Q: The target is the bacterial heme-degrading monooxygenase HmoA: MIVTVFRSRLKDEGRADYFDLAPQMGALAQTMPGYRSHKVFTAEDGERVVIVEFDDEASQHDWSVNPLHVDAKKQGRANFYAEYSVQVCEVRRESRFKAGGS

The starting nanobody, numbered sequentially along its chain, is: QVQLQESGGGLVQPGGSLRLSCAASGLTSDDFEMGWFRQAPGKEREFVAMIIWITGHTDYADSVKGRFTISRDNGKNTVYLQMDSLKPEDTAVYYCAALYYDEYEDGNNQLDSSWGQGTQVTVSS

A model of the two together, with the target as the first chain:
């Protein structure tokens, strides 16, 4: 399993574009073969972290080079990202817990 | 479907105050953020203020810091924008916006956004 960690901060300028584009990229990611999950977190200091999970490296690669996704990253750099970084990680171990109550 | 309803716009003198409200319906969790954008005639829609629901963290555009205050009513999924010391430059249509997760019937989550219809604020002598 491959986990992509995308950390970013937004500018004031173009932030409306982020509100429109971020859901579109989430929807696009869901259409990719090998997609598992996507979640956006915003820290108290305004940093945003997006975690996206794929089955394998090939699936994550196909996402990273998807023309619509590439164009969206270019728009973000031009319009609403002040900064960002991307880490592509292989999961070496996993443990899960879910409290009873469903 | 999240729906947003703005209210509280109007005409005010420079230096005056207004309070905008935005009520959200259809939210299924506290995992969302809401806020305000504005669009003046002939300009792009610009960020004004935002609140992250769970934490209460707020963020403001530099142009409104110290004059505008965003707040929330936890019991009603409602945000407010208190606008003080209004200037002619604050004249715009103000839009409420939300960024949130929808849960589909099959258990999938999807990031989505909603925009209100807008409320006019006019600051004029």
């Amino acid at each position: 399993m491959i986990v992509t960690v995308f950390r970013s901060r937004l500018k004031d300028e173009g932030r409306a574009d982020y509100f429109d584009l971020a859901p579109q990229m989430g929807a696009l990611a869901q259409t990719m073969p090998g997609y598992r999950s996507h979640k956006v977190f915003t820290a108290e200091d305004g940093e945003r972290v997006v975690i996206v999970e794929f089955d394998d490296e090939a699936s994550q690669h196909d996402w990273s080079v998807n023309p619509l996704h590439v164009d969206a990253k270019k728009q973000g750099r031009a319009n609403f990202y002040a900064e960002y970084s991307v880490q592509v990680c292989e999961v070496r171990r996993e443990s899960r817990f879910k409290a009873g109550g469903s | 479907q999240v729906q947003l309803q703005e209210s509280g716009g109007g005409l005010v003198q420079p230096g005056g105050s207004l309070r905008l409200s935005c009520a959200a319906s259809g939210l299924t969790s506290d995992d969302f953020e809401m806020g305000w954008f504005r669009q003046a005639p002939g300009k792009e829609r610009e960020f004004v203020a935002m609140i992250i629901w769970i934490t209460g963290h707020t963020d403001y555009a530099d142009s409104v810091k110290g004059r505008f205050t965003i707040s929330r009513d936890n019991g009603k999924n409602t945000v407010y924008l208190q606008m003080d010391s209004l200037k002619p430059e604050d004249t715009a249509v103000y839009y409420c916006a939300a960024l949130y997760y929808d849960e589909y019937e099959d258990g999938n989550n999807q990031l989505d956004s909603s925009w209100g219809q807008g409320t006019q604020v006019t600051v004029s002598s």

A: All structures and binding outcomes here are computed by a model, with nothing measured in an assay.

Q: Weaker or stronger: the binder with aspartate 59 to leucine, leucine 99 to tyrosine, glutamine 110 to tyrosine and leucine 111 to phenylalanine?

A: Much weaker, as predicted, with no reliable pose. The variant removes CDR2 Asp59's salt bridge to target Arg15 and enlarges CDR3 leucines that rest against the target's Phe19, Ala22 and Pro23. The starting design remains the template, the best so far.

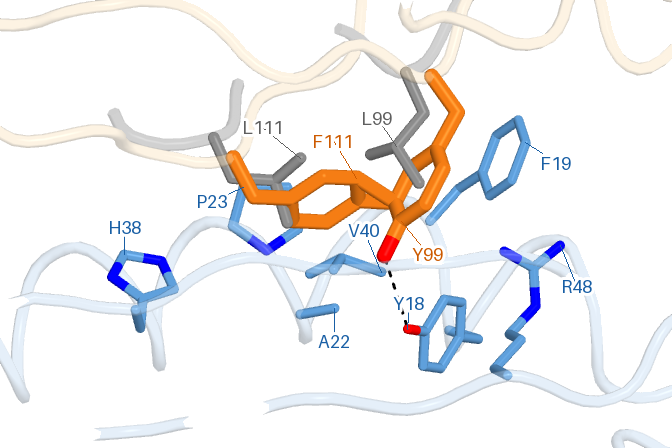
Leucine 99 to tyrosine and leucine 111 to phenylalanine near target Phe19, Ala22 and Pro23, with old side chains gray, new ones orange and target residues blue. Only one of the repeated predictions is pictured each time, with dashes for its possible hydrogen bonds; the text follows the consensus of the predictions, so the two can differ.

Q: With alanine 98 to proline and tyrosine 101 to tryptophan, is binding tightened or loosened?

A: Greatly loosened, by the look of the prediction, which cannot place the binder confidently. In the template, CDR3 Tyr101 lies against target Lys39 and hydrogen-bonds to the target's Val40 backbone. Tryptophan may be too bulky, or proline may distort the loop.

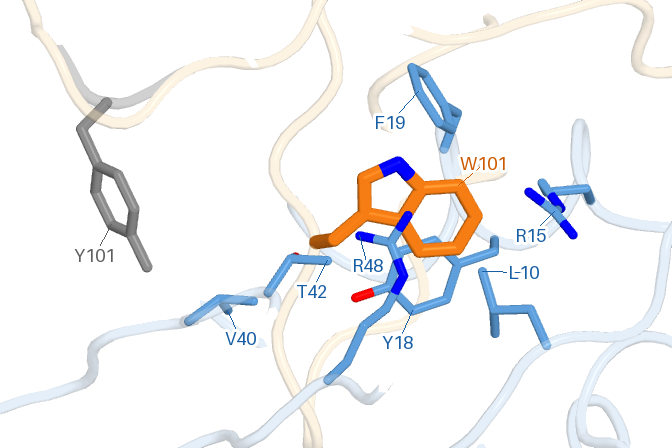
Tyrosine 101 to tryptophan, overlaid on the template's pose, near target Phe19 and Val40.

Q: Give a verdict on glutamate 33 to leucine, aspartate 59 to glutamine, leucine 99 to glutamate and serine 113 to isoleucine: tighter, looser or the same?

A: Far looser in the model, with no dependable pose. Salt bridges to target Arg48 and Arg15 become impossible, and a charge replaces the leucine against target Phe19.

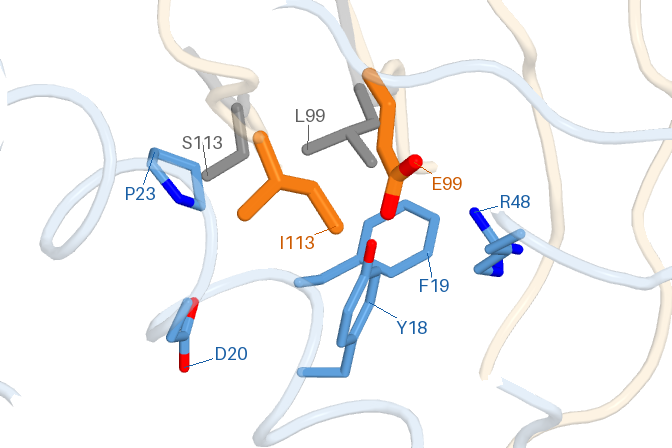
Leucine 99 to glutamate and serine 113 to isoleucine, overlaid on the template's pose, near target Phe19 and Pro23.

Q: Will the target be bound less tightly after glutamate 33 to aspartate and leucine 99 to serine?

A: Yes, far less tightly, the model predicts, and the pose is uncertain. CDR1 Glu33 reaches target Arg48, which aspartate may be too short to do, and serine offers target Phe19 little hydrophobic surface.

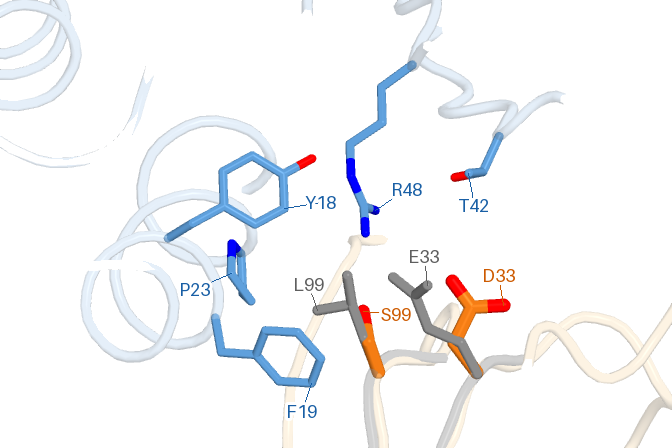
Glutamate 33 to aspartate and leucine 99 to serine, overlaid on the template's pose, near target Phe19 and Arg48.

Q: Is the binder weaker or stronger with aspartate 31 to serine, histidine 57 to tyrosine, tyrosine 101 to threonine and serine 113 to isoleucine?

A: Predicted weaker. CDR2 Tyr57 extends histidine's contact with target Glu44 to Asp45 and Gly46. However, binder position 31 loses its salt bridge to target Lys39, and positions 101 and 113 lose hydrogen bonds to the target's Val40 and Phe19 backbones, which may outweigh that gain.

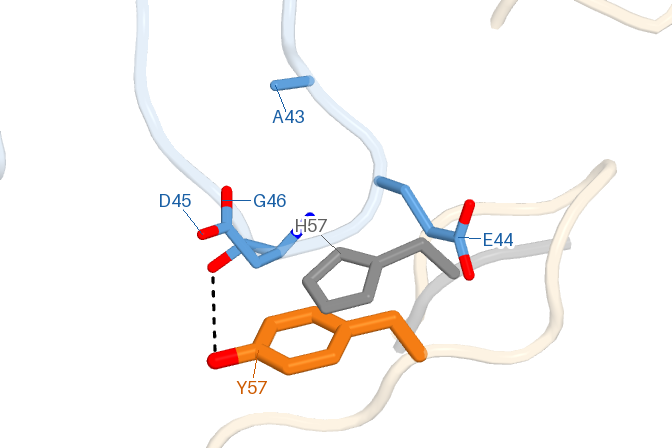
Histidine 57 to tyrosine beside target Glu44, Asp45 and Gly46.

Q: Do histidine 57 to tyrosine and tyrosine 101 to glutamine tighten or loosen binding?

A: They tighten it in the prediction, and this becomes the template. Tyr57 again covers the target's Glu44 to Gly46 loop, while Gln101 keeps the backbone hydrogen bond to target Val40 and also packs against it. Binder Asn108 gains a hydrogen bond to target Tyr35, although Asp31 loses its salt bridge. Either substitution could be responsible.

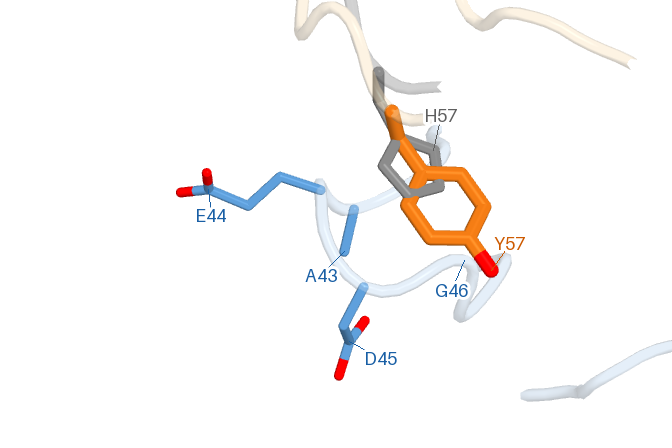
Histidine 57 to tyrosine against target residues Ala43 to Gly46.

Q: What is the verdict on tyrosine 57 to phenylalanine and leucine 99 to valine?

A: Much looser, as modelled, without a trustworthy pose. The binder loses a hydroxyl by the target's acidic loop and shortens the leucine now spanning target Tyr18, Phe19 and Pro23. Either small change could matter.

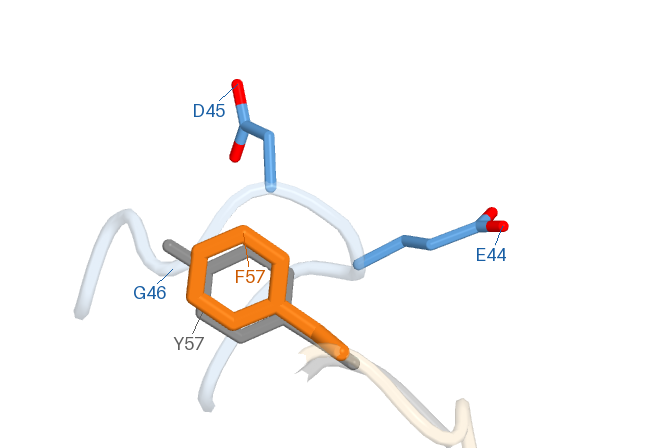
Tyrosine 57 to phenylalanine near target Glu44, Asp45 and Gly46.

Q: Is the target held less tightly after aspartate 59 to glutamate, leucine 99 to valine, leucine 111 to tryptophan and aspartate 112 to glutamate?

A: Yes, much less, by prediction, and no convincing pose emerges. Both acids keep their charge, so suspicion falls on resizing the leucines. Binder Leu111 sits against target Ala22, Pro23 and Val40, where tryptophan may not fit.

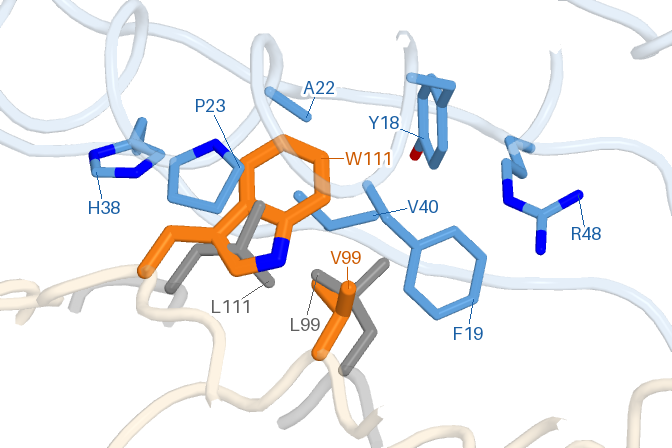
Leucine 111 to tryptophan and leucine 99 to valine near target Phe19, Pro23 and Val40.

Q: Weaker or stronger with glutamine 101 to asparagine and asparagine 108 to threonine?

A: Weaker, the model says. In CDR3, the shorter Asn101 keeps the hydrogen bond to target Val40 but loses the packing, and Thr108 no longer reaches target Tyr35.

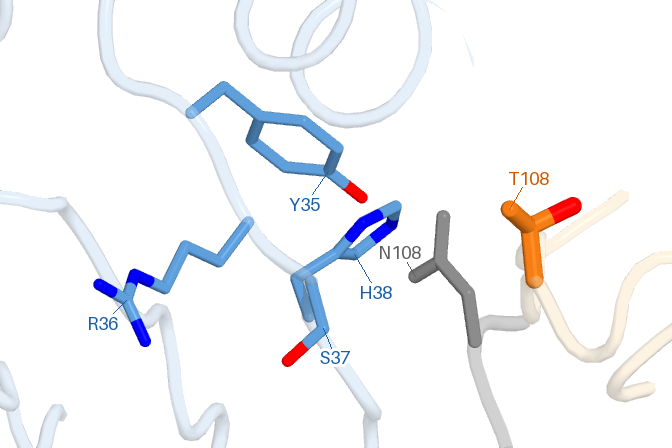
Asparagine 108 to threonine near target Tyr35, Arg36 and Ser37.

Q: With threonine 55 to glutamate, tyrosine 57 to isoleucine, glutamate 105 to histidine and aspartate 112 to glutamate, is binding tightened or loosened?

A: Sharply loosened in the prediction, with the binder's placement unresolved. Its Thr55 and Tyr57 both touch target Glu44, so the variant probably brings like charges together while removing the ring that covers that loop.

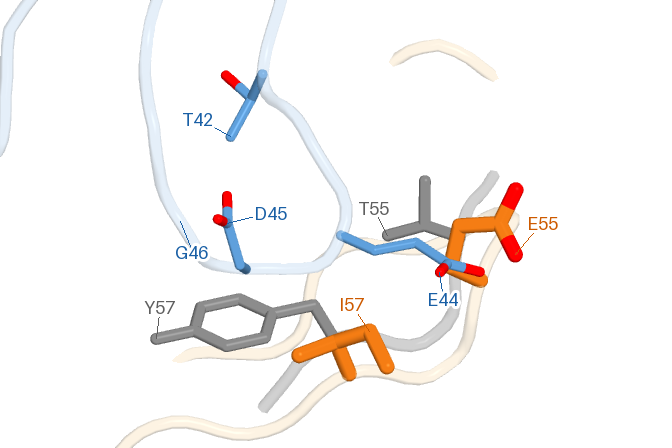
Tyrosine 57 to isoleucine and threonine 55 to glutamate near target Glu44 and Asp45.

Q: Tighter, looser or the same with tyrosine 57 to serine and leucine 99 to glycine?

A: Predicted far looser, with no settled pose. Shrinking both side chains presumably uncovers the target's Glu44 loop and its Phe19 patch at once.

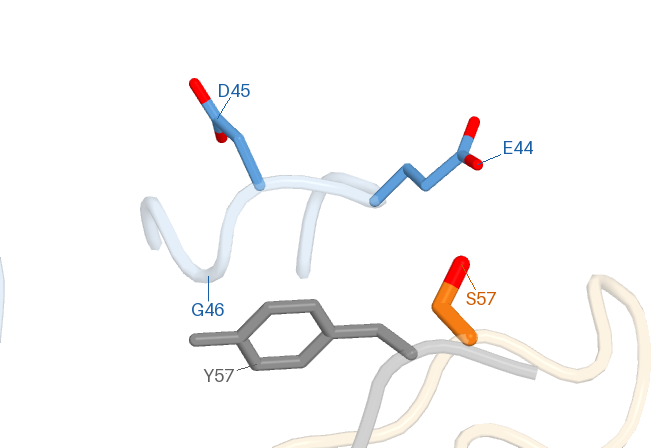
Tyrosine 57 to serine near target Glu44, Asp45 and Gly46.

Q: Will the target be bound less tightly after asparagine 109 to tryptophan and aspartate 112 to arginine?

A: No, more tightly, as computed, making this the template. CDR3 Trp109 lies against target Lys39 as asparagine did, and a broad ring may suit lysine's long chain better. Arg112, like the aspartate, only grazes target Pro23. Binder Asp106 gains a salt bridge to target Lys98 while Asn108 loses its hydrogen bond, so the cause is not isolated.

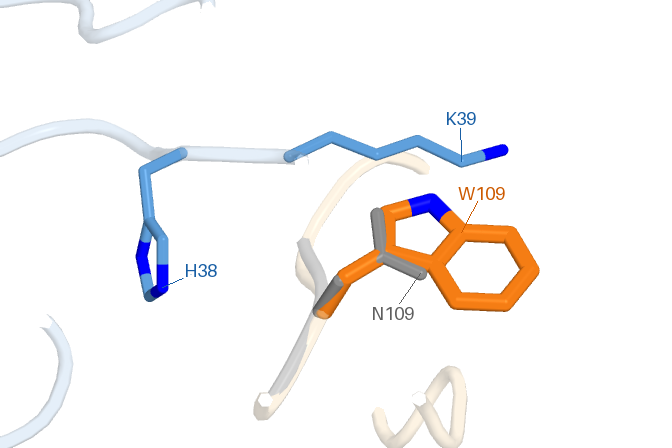
Asparagine 109 to tryptophan beside target His38 and Lys39.

Q: Weaker or stronger: tyrosine 57 to lysine, aspartate 59 to glutamate, leucine 99 to valine and tyrosine 104 to leucine?

A: Much weaker in the model. Glu59 preserves the salt bridge to target Arg15, but Lys57 touches only target Glu44 and Val99 only target Phe19. That reduced coverage is a plausible cause, and a positive charge by the acidic loop does not rescue the variant.

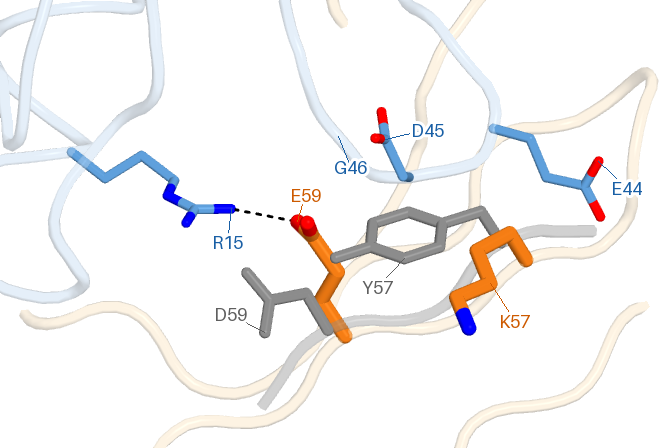
Tyrosine 57 to lysine and aspartate 59 to glutamate near target Glu44 and Arg15.

Q: Is binding tightened or loosened by threonine 55 to proline, leucine 99 to tyrosine, aspartate 106 to glutamate and glycine 107 to lysine?

A: Greatly loosened, going by the prediction. Tyr99 actually adds contact with target Ala22 and a hydrogen bond to target Tyr18, but the binder loses the salt bridge to target Lys98 and Glu33's packing against target Phe19. The contacts do not fully explain so large a drop.

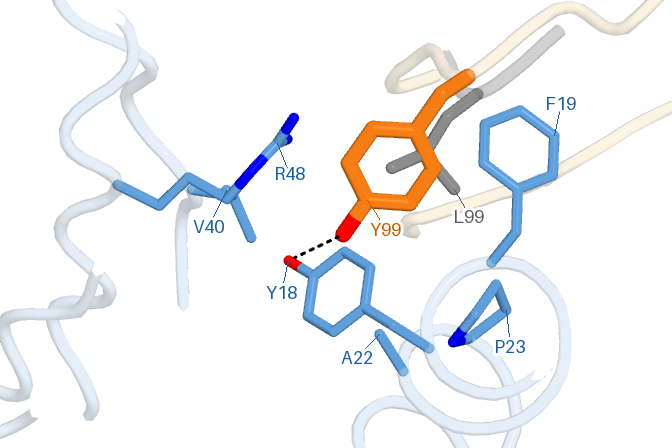
Leucine 99 to tyrosine among target Tyr18, Phe19, Ala22 and Pro23.

Q: Give a verdict on serine 29 to asparagine, threonine 58 to isoleucine, glutamate 103 to leucine and serine 113 to asparagine.

A: Tighter, as predicted, and this becomes the template despite losing the salt bridge to target Lys98. CDR3 Asn113 keeps serine's hydrogen bond to the target's Phe19 backbone, adds one to Asp20, and nestles against Phe19 and Pro23. The other substitutions make no lasting target contact, so Asn113 is the likeliest contributor, though it is not tested alone.

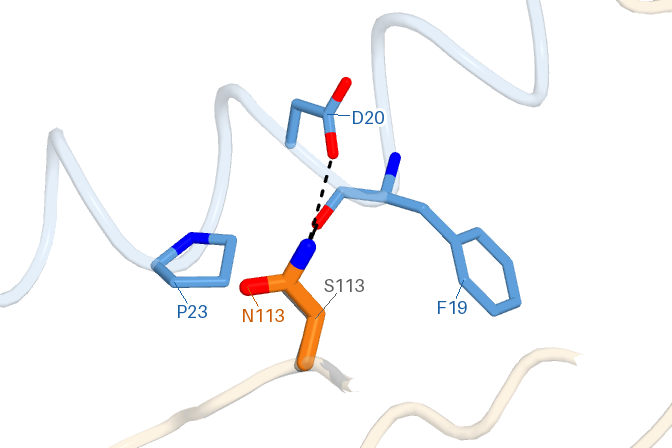
Serine 113 to asparagine beside target Phe19, Asp20 and Pro23.

Q: Is the target bound less tightly after aspartate 31 to tyrosine and isoleucine 52 to alanine?

A: No, about equally tightly in the model, so the template stays. Binder position 31 only brushes target Lys39 either way, and CDR2 Ala52 still meets target Thr42.

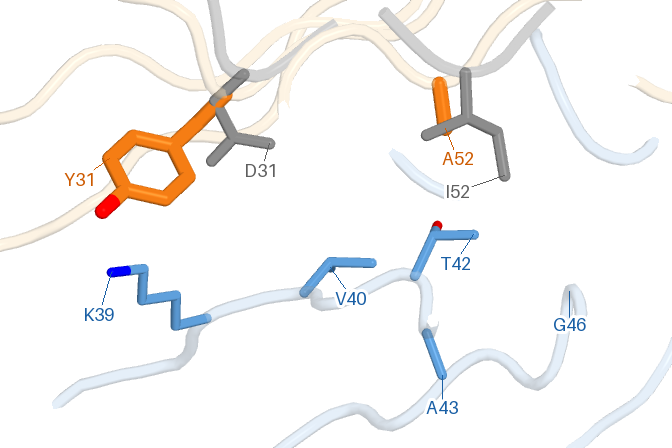
Isoleucine 52 to alanine and aspartate 31 to tyrosine near target Thr42 and Lys39.

Q: Weaker or stronger with asparagine 108 to threonine and tryptophan 109 to glutamate?

A: Predicted weaker, even though Glu109 forms a salt bridge with target Lys39. Thr108 loses asparagine's faint contact around target Tyr35, and binder Gln101 stops packing against target Val40. An exposed charge pair may not repay the lost ring, but Thr108 also appears in an earlier weaker variant.

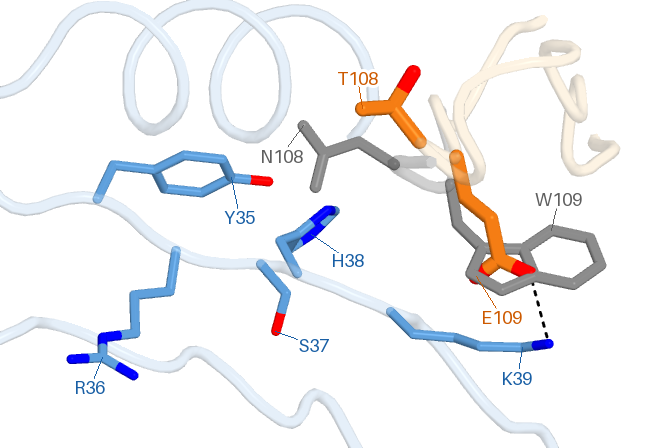
Tryptophan 109 to glutamate and asparagine 108 to threonine near target Lys39 and Tyr35.

Q: Which design is best overall?

A: The template carrying Asn29, Tyr57, Ile58, Gln101, Leu103, Trp109, Arg112 and Asn113. It has a confident modelled interface and is predicted to bind far better than the start: QVQLQESGGGLVQPGGSLRLSCAASGLTNDDFEMGWFRQAPGKEREFVAMIIWITGYIDYADSVKGRFTISRDNGKNTVYLQMDSLKPEDTAVYYCAALYQDLYEDGNWQLRNSWGQGTQVTVSS

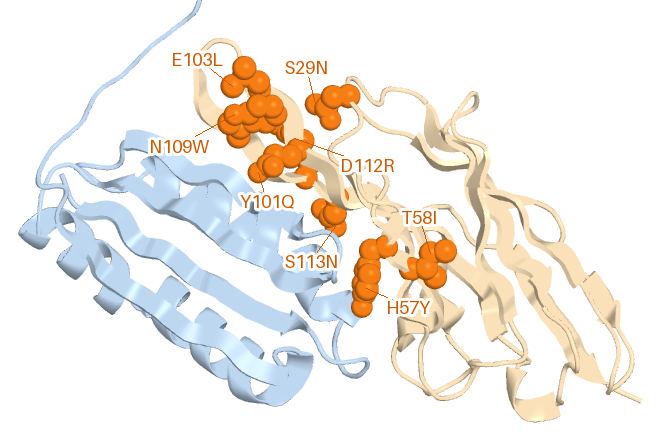
The final complex, with the target pale blue, the binder pale orange and side chains differing from the start as orange spheres.

Q: What does this target want from a binder?

A: The predictions favor hydrophobic cover for the target's helix from Ala16 to Pro23, supplied by binder Leu99, Leu111 and framework Phe37 and Trp115, with Asn113 adding hydrogen bonds. They favor acids at binder positions 33 and 59 facing target Arg48 and Arg15, tyrosine at 57 over the target's Glu44 loop, glutamine at 101 against target Val40, and tryptophan at 109 along target Lys39.

Above all, they argue against replacing Leu99, since every variant that does so fares far worse, although always alongside other substitutions. With the same caveat, they disfavor replacing Tyr57, enlarging Leu111, or placing threonine at 108 or isoleucine at 113.